# Interface edits to an antibody Fv against a Bacteroidota thioredoxin family protein

Target, a thioredoxin family protein from Bacteroidota (possibly one domain of it): MKKTVYILMLLFFTGISLKAQSNIAPLADKAALETAVKNNEKAVVICAAEWCEYCKAFLPKVEKIISDHENVKFFRINYDENVGLFQAEGIEATPTVKLYKNGLKTNEMVIIETAPLQEKLRDF

Starting Fv, with heavy chain (HC) and light chain (LC) each numbered sequentially: VH: EVQLVQSGAEVKKPGESLKISCKGSGYDFTFHKLGWVRQMPGEGLEWLGIIYPSHEKTKYSPSFQGQVTISVDKSINTAYLHWSSLKASDTAMYFCARPMPPSPFTASLLGYFDPWGQGTLVTVSS VL: EIQMTQSPSTLSASVGDRVTITCRASQSISSRLAWYQQKPGKAPKLLIYKASNLQSGVPSRFSASGSGTEFTLTISGLQPDDFATYYCQQALPLPVAFGQGTKVEIK

This is the structural model for those sequences.
């Protein structure tokens, strides 16, 4: 009984933090972005906004392909909390997808479908 | 064709309320921001604010904060500019305008306005 | 807030002239600038976006350049249809700011 409850509590707790629905990890700010791309050999960062209907349609499509790219870490960053960063990076539309390898941006795409991203990830 | 069609000219007295409208067509209304611009007689263009119809949040020019209200009715693809009590200094031409998206099926973060509504002349006099 | 300053306020010119309008931002806006043409009683018309890009349907006699804080609009070979008021506008950050306008009048 205690082992069963502990396992269910652990899975529930880890499920909130580590389940597939959280496979696109949110980045709060510039510092979080820099840490994320530095700490992961291959990273995809989706630049989005809470009011962006195209982003709401795109993000679930990205979720579906994450398991095909186990060596790639997926993140998202929100415009409304990061206006200065988006301006400094020259981001003019959402959604915008950025690819980082060893902490360096290698690609940038303004897309609403995953096929261009998957194509680029095959050579990544 | 993307169009913004505004309500007709208004002649009002100081202290009266007024709501003018801007109806969008030819695009997904909730997918794009919509701005309002004022032009006083013989003067230049002044940005009043912008609304995000998806979540109905607004951002106003500091100069106009609290003086007008921007709102939307998503069910009829219409934005509004509303005064609770008009002043003679509110006499102006009022335009709605939509940011041009830089590519199809994206949300612009920039305010390059195209198209514009035809304008609504508001005259406030005693 | 960013302030946009246009010069000149009024310009007299003849058909065929080359005219130049300048716009200065109070701080760098990179290339986030638009130019509009407005005729009396009409809505503004977008001419130029992103400092130098000609909007579809705008005649090639219109051109623009600049980045940072200094921007220009040039009309090469002024036509009768070009007598209007021209506005620059910074596109981001919010709040949006327009220049005060430049009226181009027939000489």
């Amino acid at each position: 009984m205690k082992k069963t409850v502990y396992i269910l509590m652990l899975l529930f707790f880890t499920g909130i933090s580590l389940k597939a629905q959280s496979n696109i990890a949110p980045l709060a700010d510039k510092a979080a972005l820099e840490t994320a791309v530095k700490n992961n050999e291959k990273a995809v960062v989706i630049c989005a906004a809470e009011w962006c209907e195209y982003c709401k349609a795109f993000l679930p499509k990205v979720e579906k392909i994450i398991s095909d790219h186990e060596n790639v870490k997926f993140f998202r960053i929100n415009y409304d909390e990061n206006v200065g960063l988006f301006q400094a990076e020259g981001i003019e539309a959402t959604p915008t997808v950025k690819l980082y390898k060893n902490g360096l941006k290698t690609n940038e795409m303004v897309i609403i479908e995953t096929a261009p991203l998957q194509e680029k990830l095959r050579d990544f | 064709e993307v169009q913004l069609v505004q309500s007709g000219a208004e002649v009002k007295k100081p202290g009266e309320s007024l709501k003018i409208s801007c109806k969008g067509s030819g695009y997904d209304f909730t997918f794009h921001k919509l701005g309002w611009v004022r032009q006083m007689p013989g003067e230049g263009l002044e940005w009043l604010g912008i609304i995000y119809p998806s979540h109905e949040k607004t951002k106003y020019s500091p100069s106009f904060q609290g003086q007008v209200t921007i709102s939307v009715d998503k069910s009829i693809n219409t934005a509004y500019l509303h005064w609770s009590s008009l002043k003679a200094s509110d006499t102006a031409m009022y335009f709605c305008a939509r940011p041009m998206p830089p590519s199809p099926f994206t949300a612009s973060l920039l305010g390059y306005f195209d198209p514009w509504g035809q304008g609504t002349l508001v005259t406030v006099s005693s | 807030e960013i302030q946009m300053t246009q010069s000149p306020s009024t310009l007299s010119a003849s058909v065929g002239d080359r005219v130049t309008i300048t716009c200065r931002a109070s701080q760098s806006i990179s290339s986030r600038l638009a130019w509009y043409q407005q005729k009396p009683g009409k809505a503004p018309k977008l001419l130029i976006y992103k400092a130098s890009n000609l909007q579809s349907g705008v005649p090639s006699r219109f051109s623009a350049s600049g980045s940072g804080t200094e921007f220009t609009l040039t009309i090469s070979g002024l036509q009768p249809d070009d007598f209007a008021t021209y506005y620059c506008q910074q596109a981001l950050p919010l709040p949006v700011a327009f220049g005060q306008g430049t009226k181009v009048e027939i000489k």

All structures and binding outcomes here are computed predictions, not measurements.

## HC F31L/P102R and LC K50R

The mutant HC F31L/P102R with LC K50R showed a large loss of predicted affinity. Originally, HC Phe31 in CDR-H1 lay against target Glu53 and Tyr54, HC Pro102 in CDR-H3 met target Ala93, and LC Lys50 in CDR-L2 formed a salt bridge with target Glu92. The mutant could not be placed reliably, leaving the cause unclear.

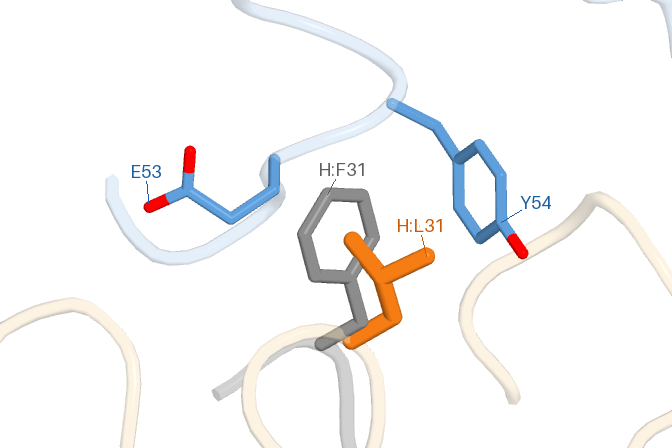
HC F31L with target Glu53 and Tyr54, showing the old side chain in gray, the new one in orange and the target in blue. Dashes in these pictures mark polar contacts in a single prediction; the text counts only contacts that most of the models share.

## HC H32E/P102L/T106S

With HC H32E/P102L/T106S, modelled binding rose sharply, and this mutant became the running best. In CDR-H1, HC Glu32 lost the histidine's faint contact with target Tyr54. In CDR-H3, HC Leu102 grazed target Glu92 instead of resting on Ala93. HC Ser106 traded threonine's packing on target Val110 for light contact with Tyr54, Ala93, Thr94 and Val110, while HC Ala107 gained target Cys52. Removing a methyl group may have let the loop settle closer, though no edit was isolated.

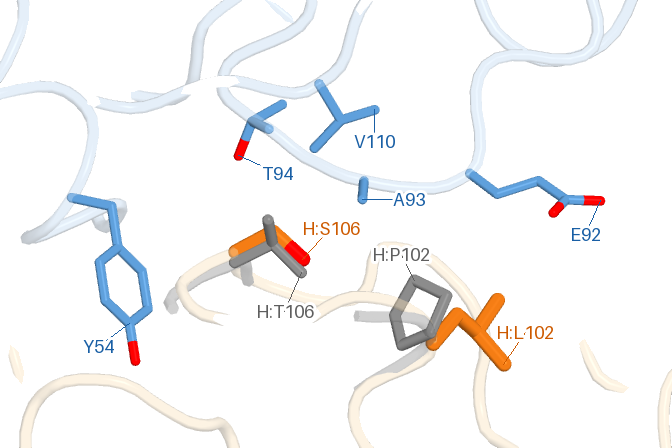
HC T106S and P102L with target Tyr54, Glu92, Ala93, Thr94 and Val110.

## HC S103Q/F105Y

HC S103Q/F105Y was a predicted improvement on the running best and was carried forward. In CDR-H3, the longer HC Gln103 packed against the target's strand residue Val110, which serine had only brushed. HC Tyr105 kept phenylalanine's contacts with target Tyr54 and Ile112. Better coverage of this largely nonpolar patch is a plausible explanation.

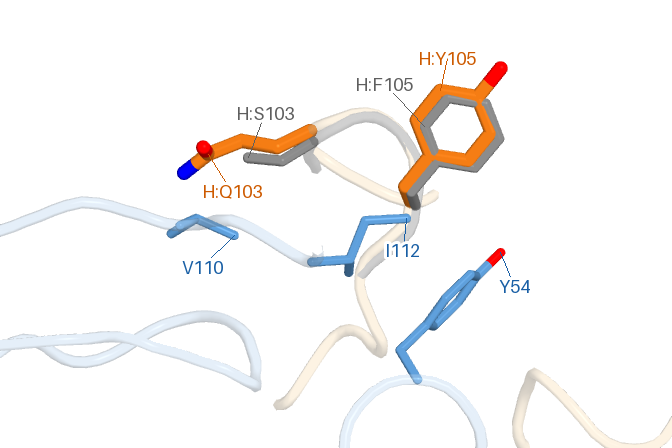
HC F105Y and S103Q with target Tyr54, Val110 and Ile112.

## HC S108Y and LC L92F

Swapping in HC S108Y and LC L92F gave a much weaker predicted binder. HC Ser108 had grazed target Trp51 and Glu92; tyrosine lay on Ala93 instead. In CDR-L3, LC Phe92 kept target Gln87 and added Tyr79. HC Ser54, however, lost its packing on target Trp51 and its hydrogen bond to Lys56. The added bulk may have shifted CDR-H2, even though HC His55 gained a hydrogen bond to the target's Glu50 backbone.

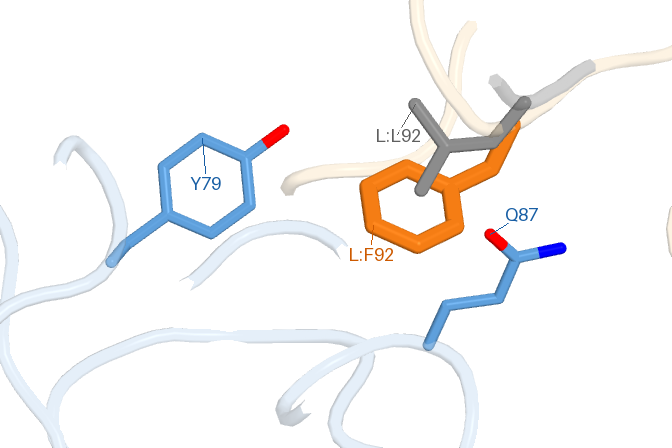
LC L92F with target Tyr79 and Gln87.

## HC K33P and LC R32Y

The mutant HC K33P with LC R32Y had roughly unchanged predicted affinity and was not kept. HC Pro33 dropped lysine's slight contact with target Trp51. In CDR-L1, where arginine had skimmed target Gln87, LC Tyr32 packed against and hydrogen-bonded to target Glu92. LC Leu92 lost target Gln87, so gains and losses may have cancelled.

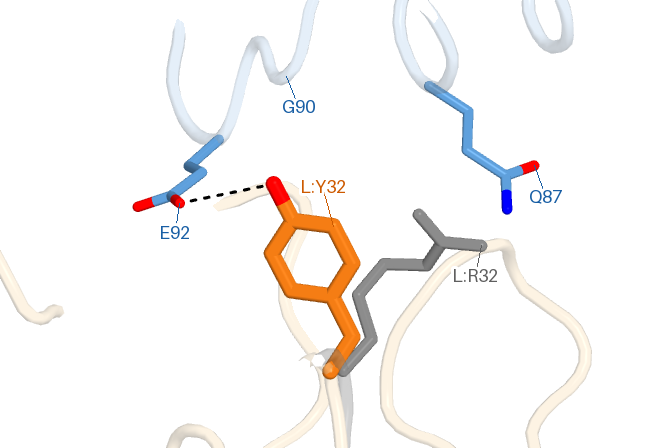
LC R32Y with target Gln87, Gly90 and Glu92.

## HC Y52H and LC L92I

With HC Y52H and LC L92I, modelled binding dropped. HC His52 in CDR-H2 still met target Trp51, and LC Ile92 still met target Gln87. HC Leu109 even gained target Phe86, and LC Arg32 settled on target Gln87. These contacts do not explain the loss, although histidine offers tryptophan a smaller ring.

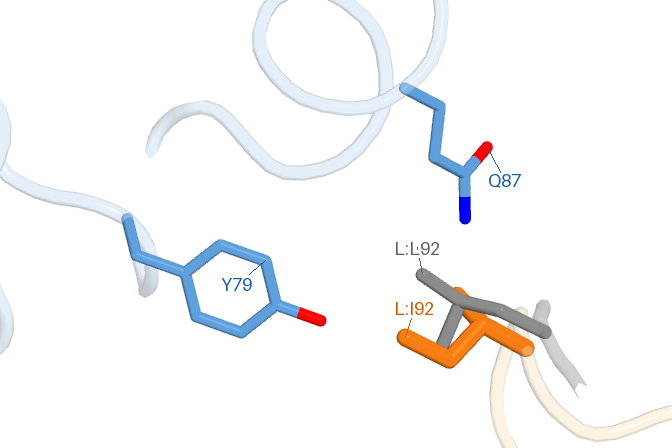
LC L92I with target Tyr79 and Gln87.

## HC F31L/S106M/L109F

HC F31L/S106M/L109F was a large predicted regression from the running best, and yielded no trustworthy complex. In CDR-H3, HC Leu109 had nestled among target Trp51, Tyr79, Ile91, Glu92, Ala93 and Thr94, with a backbone hydrogen bond to Glu92. Phenylalanine there, or methionine at HC 106, may have crowded the site. F31L, which removed the ring beside target Tyr54, was also common to both poorly placed mutants so far.

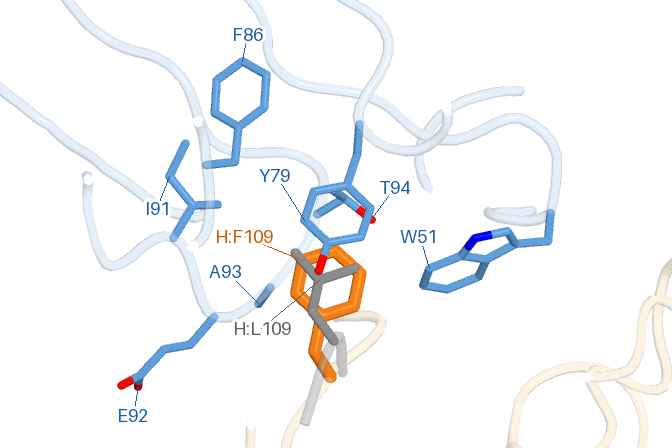
HC L109F with target Trp51, Tyr79, Phe86, Ile91, Glu92, Ala93 and Thr94.

## HC G111Y and LC R32Y

Swapping in HC G111Y and LC R32Y gave a stronger predicted binder, which became the running best. LC Tyr32 again packed against and hydrogen-bonded to target Glu92, this time without LC Leu92 losing target Gln87. Neither glycine nor tyrosine at HC 111 made lasting target contact, but tyrosine might have steadied CDR-H3. Since R32Y had also appeared in a neutral mutant, it cannot take sole credit.

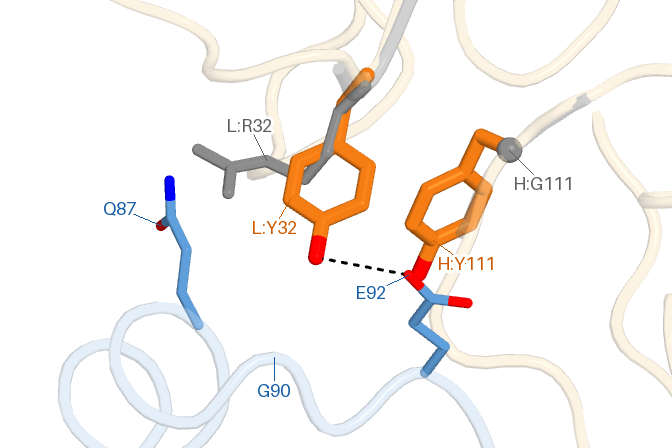
LC R32Y and HC G111Y with target Gln87, Gly90 and Glu92.

## HC T30A/F31W/Y52D

The mutant HC T30A/F31W/Y52D suffered a large loss of predicted affinity. The edited positions kept their partners: HC Ala30 grazed target Glu53, HC Trp31 covered target Glu53 and Tyr54, and HC Asp52 met target Trp51. But HC Ser54 lost its hydrogen bonds to target Glu53 and Lys56. A small carboxylate was probably a poor substitute for a ring against tryptophan.

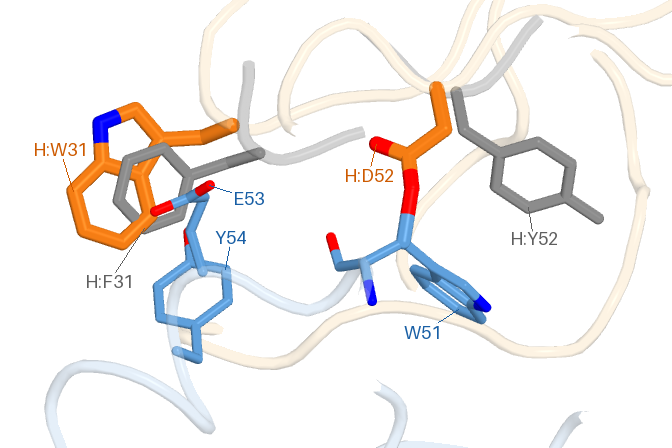
HC F31W and Y52D with target Trp51, Glu53 and Tyr54.

## HC K33Q/S54A and LC K50E

With HC K33Q/S54A and LC K50E, modelled binding fell. HC Gln33 packed more fully on target Trp51. HC Ala54, lacking a hydroxyl, lost serine's hydrogen bonds to target Glu53, Lys56 and the Trp51 backbone, keeping only packing on Glu53. LC Glu50 replaced the salt bridge to target Glu92 with a like-charge pairing. Either change could account for the decline.

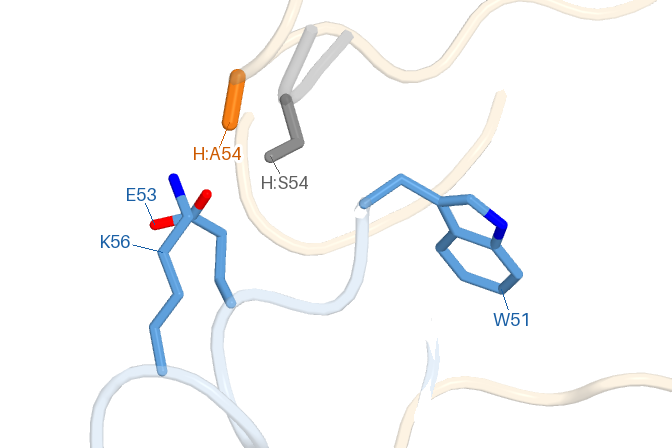
HC S54A with target Trp51, Glu53 and Lys56.

## HC K33P/T58A

HC K33P/T58A brought essentially no predicted change from the running best and was set aside. HC Pro33 again gave up a marginal contact with target Trp51, and HC 58 in CDR-H2 had no lasting target contact as either residue. Both positions seemed peripheral.

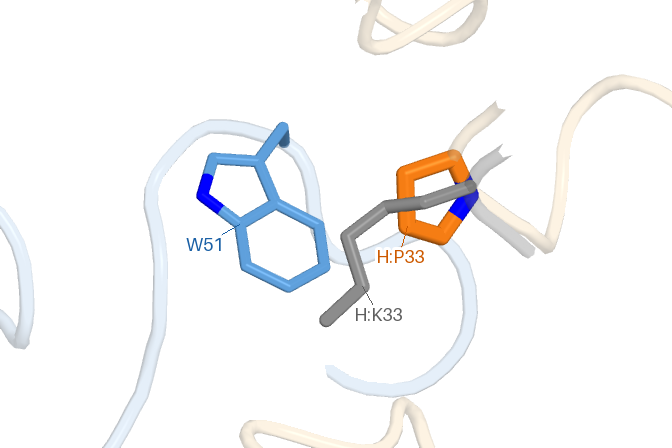
HC K33P with target Trp51.

## HC Y52L/L102V

Swapping in HC Y52L/L102V gave a weaker predicted binder. HC Leu52 stayed on target Trp51, HC Val102 packed more closely on target Glu92, and HC Asp28 and Glu32 gained hydrogen bonds to target Tyr54. Yet HC Ser54 lost its hold on target Trp51 and Lys56, suggesting that the tyrosine ring had helped position CDR-H2.

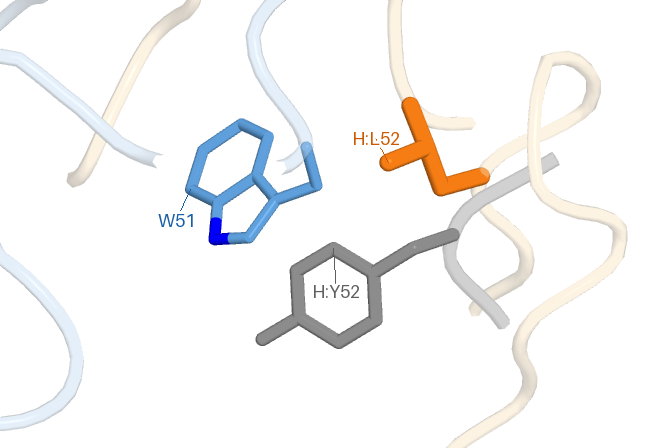
HC Y52L with target Trp51.

## HC Y52K/S106T/L109M

The mutant HC Y52K/S106T/L109M showed a steep loss of predicted affinity. HC Lys52 met target Trp51, but HC Ser54 again lost packing there and its bond to target Lys56. HC Thr106 returned to contacting only target Val110. HC Met109 retained the backbone hydrogen bond but lost target Ile91 and Ala93, as though an unbranched chain filled the pocket less well.

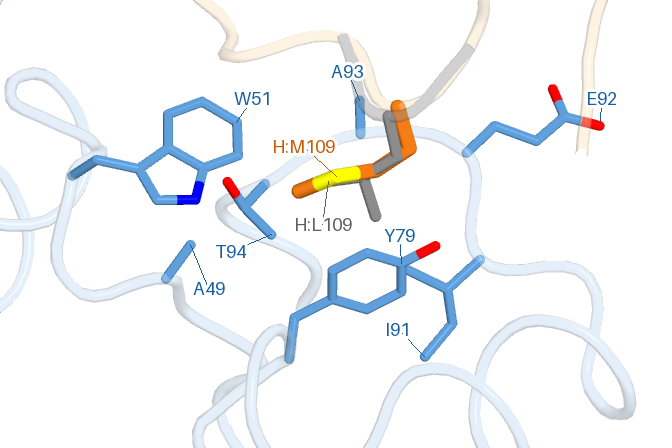
HC L109M with target Ala49, Trp51, Tyr79, Ile91, Glu92, Ala93 and Thr94.

## HC T30R/L109P

With HC T30R/L109P, modelled binding dropped sharply. HC Arg30, like threonine, only brushed target Glu53. HC Pro109, which has no backbone NH, lost the hydrogen bond to target Glu92 along with packing on Ile91, Ala93 and Thr94. That was the likelier cause, and extra light-chain packing on target Gln87 and Glu92 did not compensate.

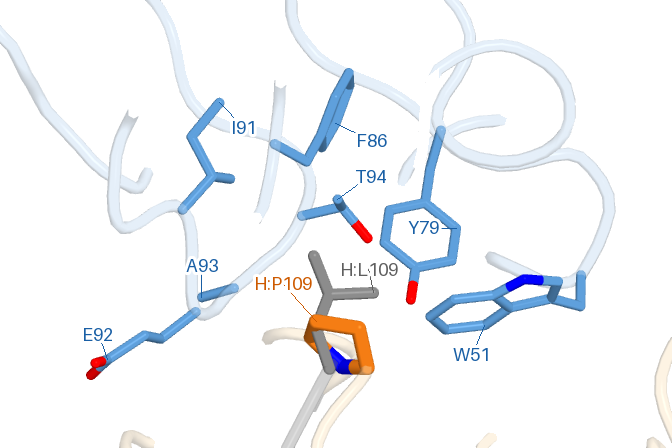
HC L109P with target Trp51, Tyr79, Phe86, Ile91, Glu92, Ala93 and Thr94.

## HC Y52K/S54D/S106T

HC Y52K/S54D/S106T was a large predicted regression from the running best. HC Lys52 added a salt bridge to target Asp80, but HC Asp54 made none of serine's hydrogen bonds, and HC His55 left target Trp51. HC Thr106 again met only target Val110. Repulsion between the new aspartate and target Glu53 may have contributed.

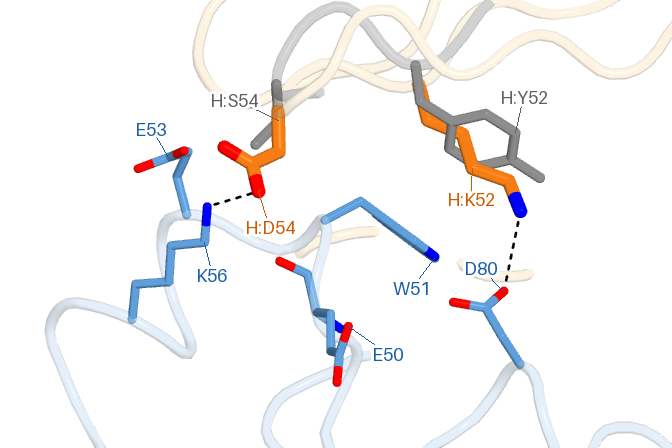
HC S54D and Y52K with target Glu50, Trp51, Glu53, Lys56 and Asp80.

## HC S54N/L110R

Swapping in HC S54N/L110R left a weaker predicted binder. HC Asn54 kept a hydrogen bond to target Glu53 but lost Trp51 and Lys56, while HC His55 picked up bonds to target Lys56 and the Glu50 backbone. In CDR-H3, HC Arg110 kept leucine's packing on target Glu92 and bonded to the Ile91 backbone. The new bonds apparently did not make up for serine's compact fit.

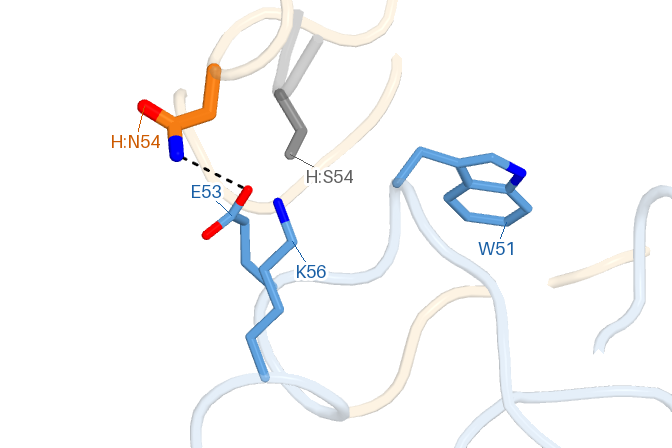
HC S54N with target Trp51, Glu53 and Lys56.

## HC F31W/S54D/L110F

The mutant HC F31W/S54D/L110F had far lower predicted affinity. HC Trp31 still covered target Glu53 and Tyr54, and HC Phe110 still met target Glu92. HC Asp54 lost serine's hydrogen bonds and only skimmed target Glu53, again consistent with a poorly placed negative charge.

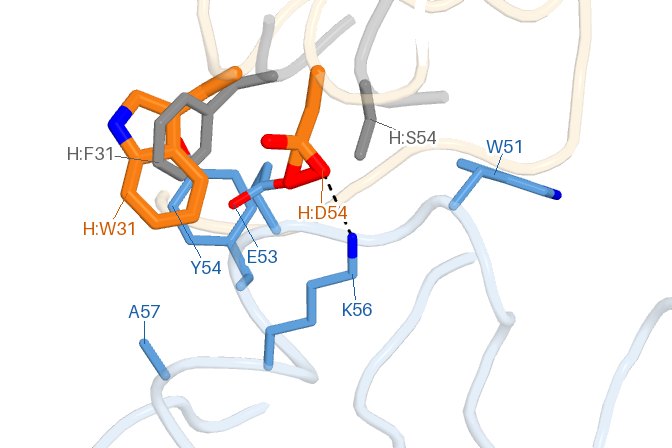
HC S54D and F31W with target Trp51, Glu53, Tyr54, Lys56 and Ala57.

## The best design and what the target favors

The best design combined HC H32E/P102L/S103Q/F105Y/T106S/G111Y with LC R32Y. It was predicted to bind far better than the start, with a confidently modelled interface.

Final sequence: VH: EVQLVQSGAEVKKPGESLKISCKGSGYDFTFEKLGWVRQMPGEGLEWLGIIYPSHEKTKYSPSFQGQVTISVDKSINTAYLHWSSLKASDTAMYFCARPMPLQPYSASLLYYFDPWGQGTLVTVSS VL: EIQMTQSPSTLSASVGDRVTITCRASQSISSYLAWYQQKPGKAPKLLIYKASNLQSGVPSRFSASGSGTEFTLTISGLQPDDFATYYCQQALPLPVAFGQGTKVEIK

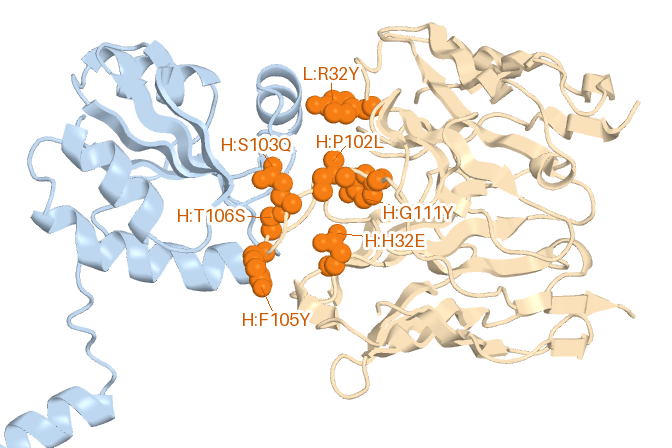
The final complex, with the target in pale blue, the binder in pale orange and side chains that differ from the start as orange spheres.

The predictions favor leucine at HC 109, in the pocket formed by target Trp51, Tyr79 and Ile91 through Thr94, with backbone hydrogen bonds from HC Leu109 to target Glu92 and from HC Ala107 to target Thr94. They favor small residues at HC 106 and 108, HC Gln103 reaching target Val110, and an aromatic ring at HC 105 against target Tyr54 and Ile112.

Around target Trp51, Glu53, Tyr54 and Lys56, they favor HC Phe31, Tyr52 and His55, together with the small hydroxyl of HC Ser54. Target Glu92 is suited by LC Lys50, LC Tyr32 and HC Leu110, and target Gln87 by LC Leu92.

Every mutant that replaced HC Phe31, Tyr52, Ser54 or Leu109 had weaker predicted binding, although none of these was changed alone. The predictions argue against acidic residues facing target Glu53 or Glu92, proline at HC 109, and new contacts gained at the cost of HC Ser54's hydrogen bonds.